# Side-chain replacements in a minibinder against a hydrogenase maturation protease

The target was a hydrogenase maturation protease from an Anaerolineae bacterium, possibly a single domain of the full protein.

Target sequence: MTGAGDTLVLGIGNVLLADEGVGVHVATLLEGRLAGVPGLSVLDGGTLGLELLGPIEDAQQLIVVDCMRAGRAAGSVTVLRDREATEWTTGRVTAHDLGLPSVFALAQLRGWQPRRVAVVGVEPDRLEPSLSLSPPVERGALEAAEQVMDLLRQWEVLSPKPADRLRNGPATPAAPPLGDR

The binder was a 71-residue minibinder.

Starting design: PRRYKLNIHVRDGRLRGLALVDEDGNVIDESAPLDLDADSPEAVESAQAYHEFLQRKYPRARISERVVVLD

Backbone model:
Amino acid sequence: MTGAGDTLVLGIGNVLLADEGVGVHVATLLEGRLAGVPGLSVLDGGTLGLELLGPIEDAQQLIVVDCMRAGRAAGSVTVLRDREATEWTTGRVTAHDLGLPSVFALAQLRGWQPRRVAVVGVEPDRLEPSLSLSPPVERGALEAAEQVMDLLRQWEVLSPKPADRLRNGPATPAAPPLGDR
Amino acid sequence: PRRYKLNIHVRDGRLRGLALVDEDGNVIDESAPLDLDADSPEAVESAQAYHEFLQRKYPRARISERVVVLD
Repeated sequence: MTGAGDTLVLGIGNVLLADEGVGVHVATLLEGRLAGVPGLSVLDGGTLGLELLGPIEDAQQLIVVDCMRAGRAAGSVTVLRDREATEWTTGRVTAHDLGLPSVFALAQLRGWQPRRVAVVGVEPDRLEPSLSLSPPVERGALEAAEQVMDLLRQWEVLSPKPADRLRNGPATPAAPPLGDR
Repeated sequence: PRRYKLNIHVRDGRLRGLALVDEDGNVIDESAPLDLDADSPEAVESAQAYHEFLQRKYPRARISERVVVLD
């Protein structure tokens, strides 16, 4: 990763519990696509707790990718921003790391004041031990990756998406048919 | 301590191997070849057992797991 991150994309979850690992899967998908972008780090945080405090506190802009039970169909992607994102991340202390304070809540107590926070959540279907995502969450992971890319464009961390171009562009106008007058 | 990744290599729905990789992508340690259904308890147990083995062999390493689909 180049540069101390102004922006952090953080994937969290346990890849040994099927869809619970979707955040890490998304971070893995994005790692190559976002390599070398100035001021941007992608971190697969797994189930790590306090080890994330440093990377989080260094970030001025944070995108968290995780599984999220929002009462929607399996594989659905929900994007939360700013106050809603902060409230969701703080409220998860007991879901991921029982007995320890939320790393996000601790960062706030230590003075972390990010400019922007977002959560990209994928509704799980299957949480039992498995190395595979369920089919709907596999699709949700791809959608979640694109939502992260869109947020990074909105935050001007990435350049705007290229316009439809040469492969779909109009053919060069043909010369008039020789046979027609 | 540097961060390392335990790559859980999956192809065609099957666990094929496990590799400890540093931040530069260098393979530091790897399992023998595997062929286990990725949905099976044996595949999960193999990944867990190898992670525990690596923690003993490299006690200062910080290891996170990820699934790498090989296609």

The site on the target included nonpolar loop residues (V15, L16, L48), helical residues (H25, T28, E31, E51), a short strand (L43, D44) and a loop carrying R126 and P129 to S132. The binder met it with its first, second and fourth strands, its first helix and the loop before that helix.

All structures and outcomes were computed, with binding judged by how a prediction model scored the interface and never by experiment. Each trial was made on the running best and compared with it.

## Trial 1: binder position 43

A43->Q gave a large predicted loss. A43, in the binder's helix, had rested against target L131, whereas the glutamine variant could not be placed on the target with confidence. A longer, polar side chain may have been too much for the space beside that leucine. The starting design remained the running best.

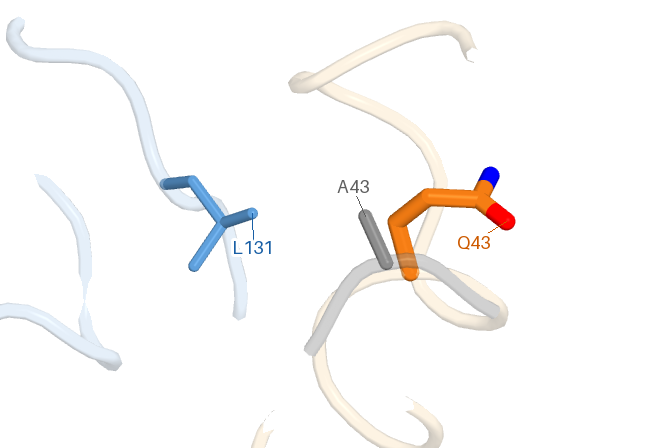
A43->Q beside target L131, with the old side chain in gray, the new one in orange and target residues in blue. Here and below, any dashes link polar atoms that lie close in one sampled model; only those that persist from model to model count as bonds in the text.

## Trial 2: binder positions 44, 62 and 66

V44->H/R62->D/R66->H scored far below the running best and was dropped. Binder V44 had packed against target P129, S130 and L131, while binder R62 and R66 had formed salt bridges with target E51 and E31. No reliable pose emerged for the variant. The replacements put a polar ring in a packing position and removed two positive charges facing glutamates, but their effects could not be separated.

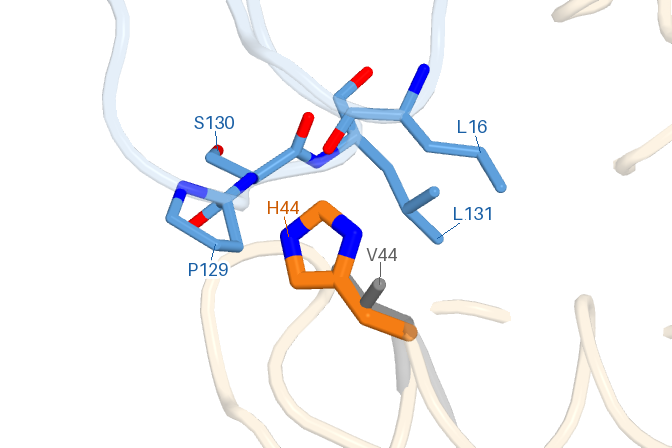
V44->H, with the variant laid onto the earlier design's pose, near target L16, P129, S130 and L131.

## Trial 3: binder positions 44, 64 and 65

V44->I/S64->I/E65->L left the score about level. Binder I44 kept the valine's contacts and also reached target L16. On the fourth strand, I64 packed against target D44 where serine had made a hydrogen bond, and L65 lay against target L16 as glutamate had. Binder A43 lost touch with target L131. Gains and losses may have cancelled, and the set was not kept.

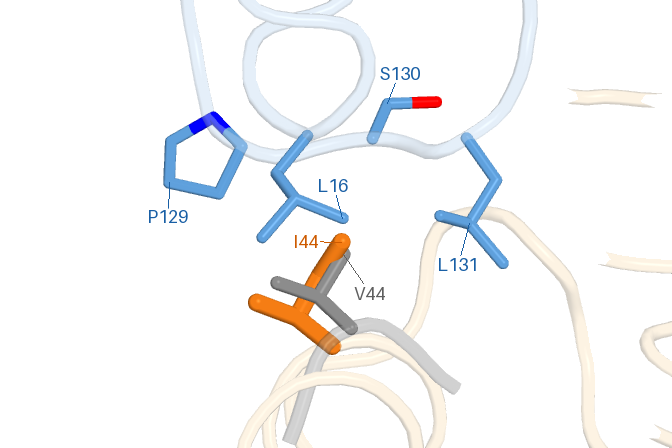
V44->I among target L16, P129, S130 and L131.

## Trial 4: binder position 5

With K5->V, the modelled interaction got weaker. K5, on the binder's first strand, had formed a salt bridge with target E31. Valine, short and uncharged, made no lasting contact with the target, so the missing charge pair was the likely cause. Lysine stayed.

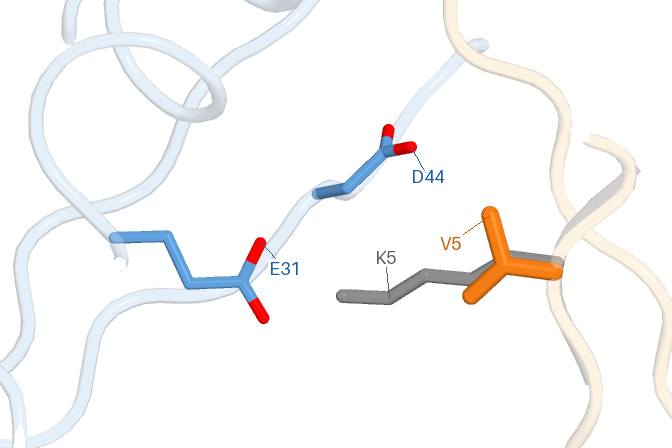
K5->V near target E31 and D44.

## Trial 5: binder position 44

V44->M was inferior by the score, and by a wide margin. The valine had fitted against target P129, S130 and L131, but with methionine the model found no convincing arrangement. Since isoleucine had been tolerated within trial 3, this helix position seemed to need a compact, branched shape as well as hydrophobicity. Valine was retained.

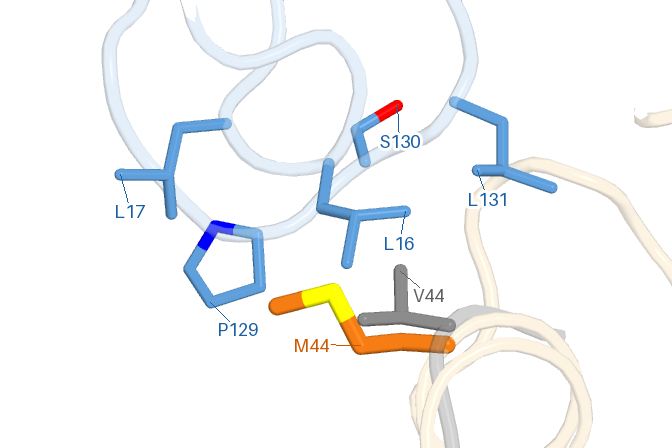
V44->M near target L16, L17 and P129 to L131.

## Trial 6: binder positions 3, 64 and 68

R3->F/S64->T/V68->I produced a predicted gain and became the running best. Binder S64 had hydrogen-bonded to target D44; T64 bonded to that residue's backbone and packed against target D44, G45 and L48. Threonine keeps a hydroxyl while adding a methyl group, which plausibly suited this partly polar surface.

Binder R3 had only grazed target L43, E51 and P55, and F3 held no consistent contact in this model. Binder I68 brushed target T28, where valine had made no stable contact, and binder A43 came away from target L131. Position 64 showed the clearest new contacts, but no replacement could be credited alone.

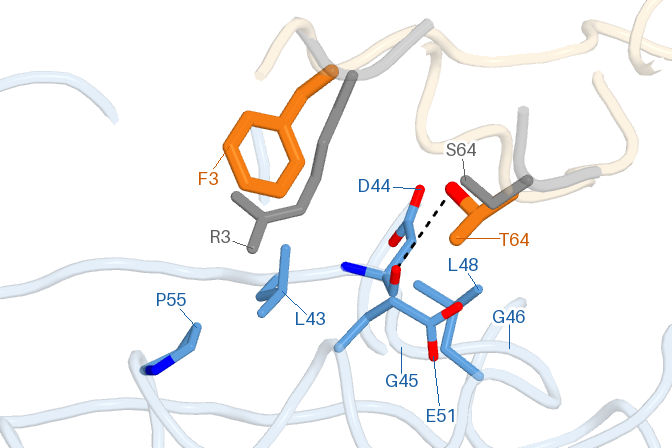
S64->T and R3->F with target L43 to G46, L48, E51 and P55.

## Trial 7: binder position 38

A38->D scored below the running best and was set aside. This binder loop residue kept its backbone-to-backbone hydrogen bond with target L131, and aspartate added packing against the same leucine. The contacts did not explain the loss, although a carboxylate may have been costly beside a nonpolar side chain and next to binder D39.

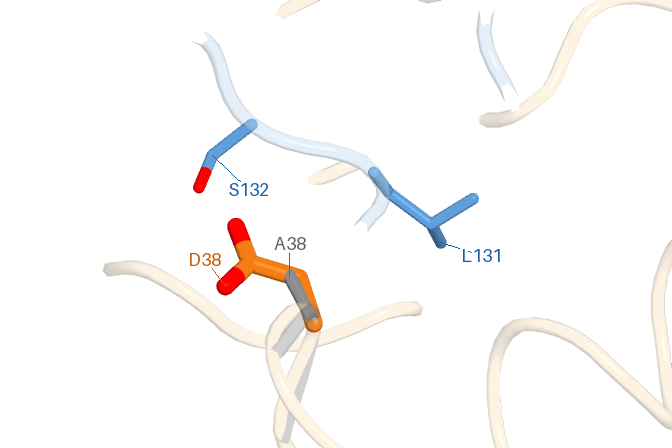
A38->D beside target L131 and S132.

## Trial 8: binder position 5

K5->R made no clear difference to the score. Arginine preserved the salt bridge with target E31 and also paired with and packed against target D44. Elsewhere, binder R62 regained its salt bridge with target E51. These additions brought no predicted benefit, suggesting that either positive residue served at position 5. The running best kept lysine.

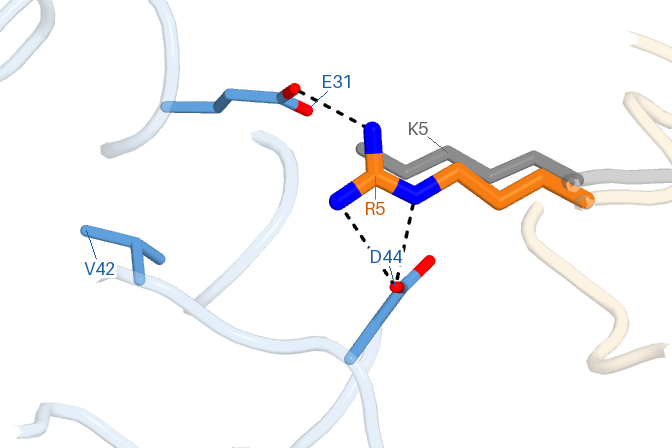
K5->R with target E31, V42 and D44.

## Trial 9: binder position 65

With E65->M, the modelled interface improved, and the variant became the running best. Both side chains packed against target L16 from the binder's fourth strand. Methionine offered a flexible, nonpolar surface in place of a charge, probably a better match for leucine. The gain came even though binder I8 lost its packing on target L131 and binder T64 lost its bond to the backbone of target D44.

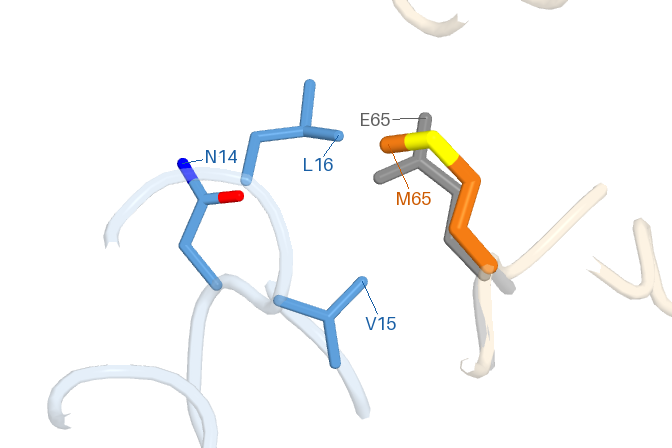
E65->M beside target N14, V15 and L16.

## Trial 10: binder position 66

R66->L caused a large predicted loss. The arginine, on the binder's fourth strand, had formed a salt bridge with target E31, while leucine packed against target T28 instead. That nonpolar contact apparently could not make up for the charge pair. Together with trial 4, this suggested that E31 was best met by both of its positive partners. Arginine stayed.

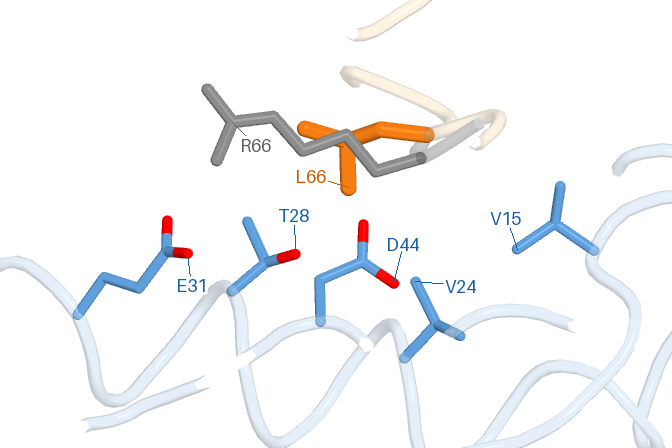
R66->L among target V15, V24, T28, E31 and D44.

## Trial 11: binder position 39

D39->Y was inferior by the score and was not adopted. From the binder's loop, D39 had made a salt bridge with target R126 and a hydrogen bond with target S130. Tyrosine made neither and lay against target S132. Binder I8 and A43 regained packing on target L131, but this seemed a poor exchange for the polar bonds.

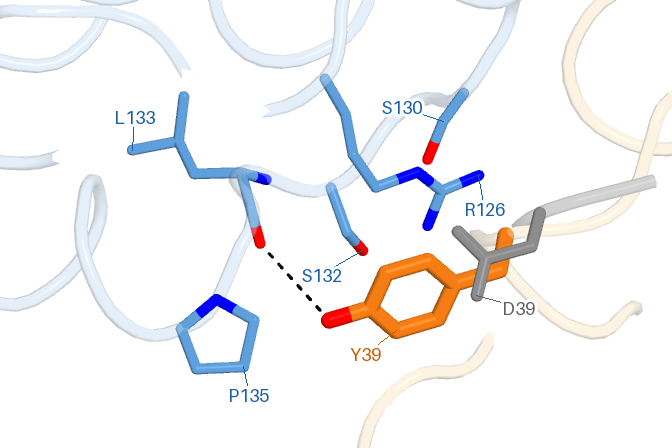
D39->Y near target R126, S130, S132, L133 and P135.

## Trial 12: binder position 48

Q48->E scored about the same as the running best, which kept glutamine. Both residues, in the binder's helix, packed against target L16. They are nearly identical in shape, and the contact may have relied on their shared carbon stem. Unlike position 65, this neighbour of L16 appeared indifferent to a negative charge.

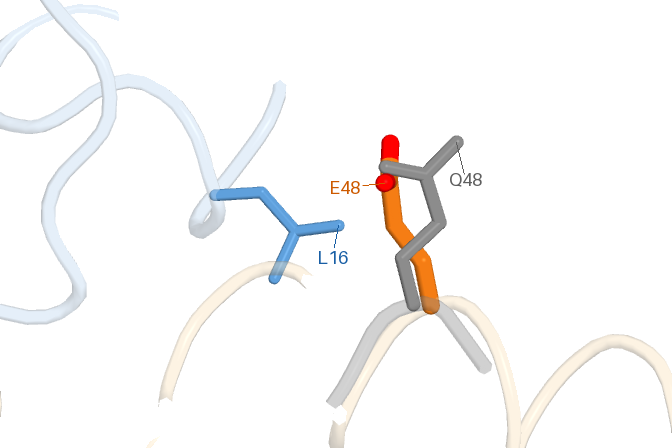
Q48->E beside target L16.

## Trial 13: binder positions 8, 39 and 65

With I8->M/D39->P/M65->F, the modelled interface deteriorated sharply, and the set was discarded. Binder M8 packed against target L16 and L131, which isoleucine had only skimmed, and F65 stayed on target L16. Binder P39 gave up the bonds to target R126 and S130 for glancing contact with P129 to S132. Binder A43 regained target L131, while binder T64 lost its hydrogen bond to target D44. Given trial 11, removing the aspartate was a likely contributor, though the other replacements could have shared responsibility.

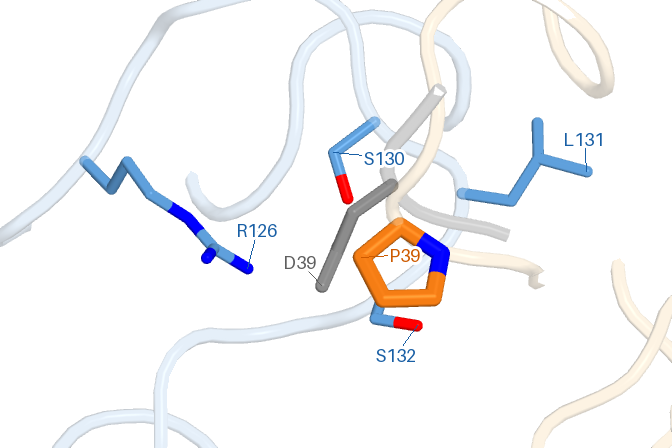
D39->P near target R126 and S130 to S132.

## Trial 14: binder position 39

D39->L scored far below the running best. Leucine resembles aspartate in outline but cannot form its salt bridge or hydrogen bonds, and it only brushed target R126, P129, S130 and S132. Renewed packing of binder I8 and A43 on target L131 did not compensate. Every variant lacking D39 had scored lower, which pointed to its carboxylate as the useful feature. Aspartate remained.

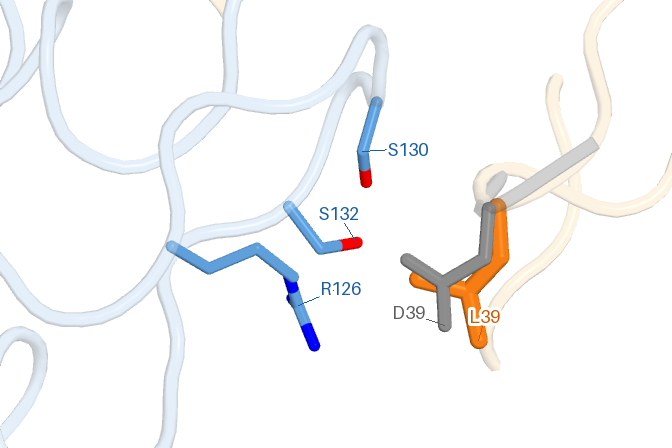
D39->L near target R126, S130 and S132.

## Trial 15: binder position 38

A38->S brought neither a predicted gain nor a loss, and alanine stayed. Serine kept the backbone bond with target L131 and added a hydrogen bond to target S132. The new bond may simply have replaced one to water. Read with trial 7, the result suggested that small, neutral residues suited this loop position.

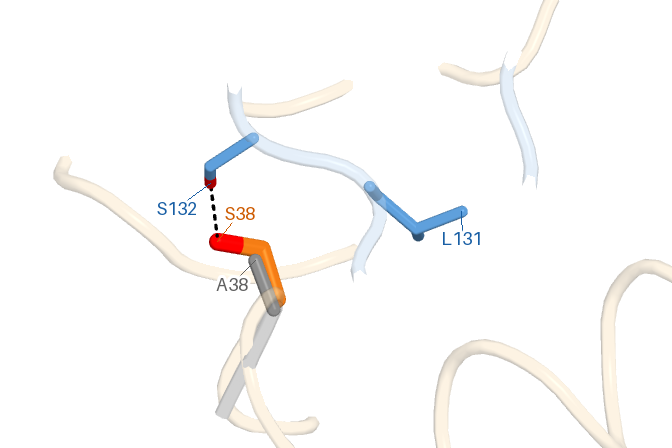
A38->S beside target L131 and S132.

## Trial 16: binder position 62

R62->A was superior by the score and became the running best. The arginine had packed against target E51, but its salt bridge there had come and gone between designs. Alanine packed against both target L48 and E51. Binder P1 also gained contact with target E51, and binder T64 with target G45. Removing a long side chain may have let this end of the binder's sheet settle closer.

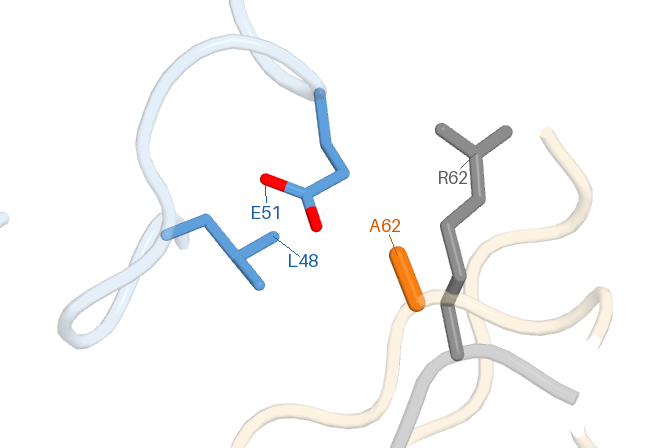
R62->A with target L48 and E51.

## Trial 17: binder position 5

K5->R, now on the updated running best, left the modelled interaction essentially unchanged. Arginine formed the same salt bridge with target E31 as lysine, this time without reaching target D44. As in trial 8, the positive charge seemed to matter more than the group carrying it. Lysine was kept.

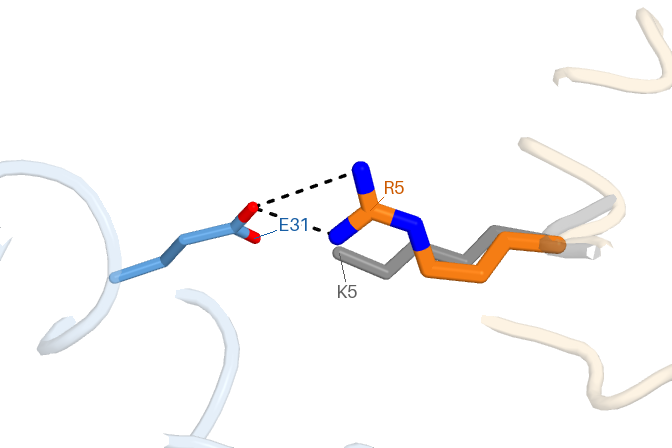
K5->R beside target E31.

## Trial 18: binder position 65

M65->E made the modelled interaction weaker, so methionine stayed. Glutamate still packed against target L16, and binder I8 regained packing on target L131. This reversal of trial 9 supported the inference that a nonpolar side chain suited the position better than a charged one, even with the same contact partner.

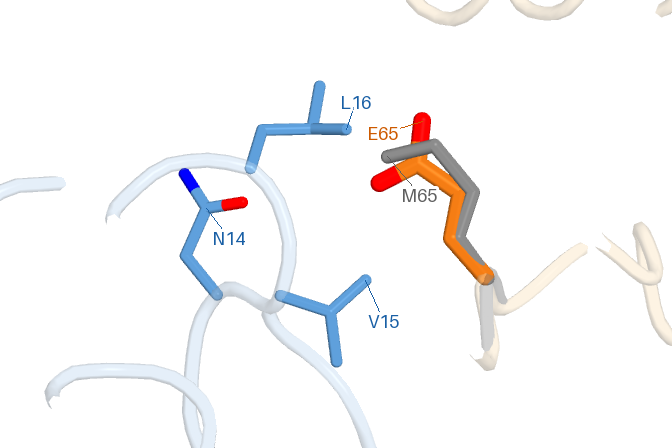
M65->E beside target N14, V15 and L16.

## The final design

The overall best came from trial 16 and carried R3->F/R62->A/S64->T/E65->M/V68->I. It scored far above the start, with a confidently predicted interface. In its final model, binder F3 packed against target L43, L48, E51 and P55, a contact not evident when it was introduced.

Final design: PRFYKLNIHVRDGRLRGLALVDEDGNVIDESAPLDLDADSPEAVESAQAYHEFLQRKYPRAAITMRVIVLD

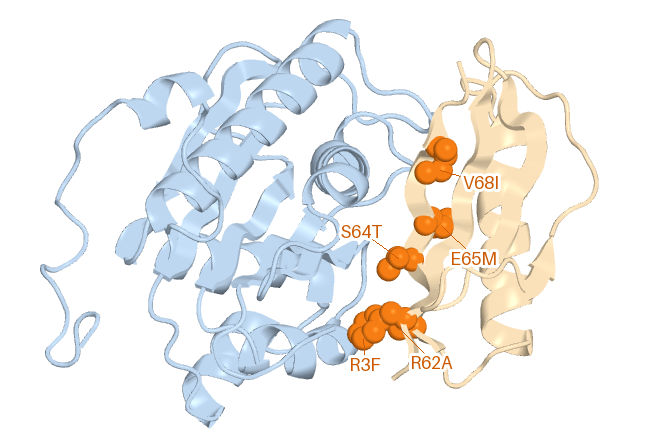
The whole final complex, with the target in pale blue, the binder in pale orange and side chains that differ from the start as orange spheres.

## What this target wants from a binder

The predictions favored charge pairing at two places. Target E31 was best met by arginine at binder position 66 and lysine or arginine at 5. Target R126 and its neighbouring serines were best met by aspartate at binder position 39. Hydrophobic replacements at any of these three positions gave predicted losses.

Around target L16 and L131, the predictions favored closely fitted packing: a compact, branched residue at binder position 44, methionine over glutamate at 65, alanine at 43, and a small neutral residue at 38, whose backbone bonded to L131. They argued against methionine at 44, glutamine at 43 and aspartate at 38, while binder position 48 accepted glutamine or glutamate.

Along target D44 to E51, they favored alanine over arginine at binder position 62. Threonine at 64 and phenylalanine at 3 fitted this surface in the final model, but were supported only as a group with I68. Additional contacts alone were no assurance of a predicted gain.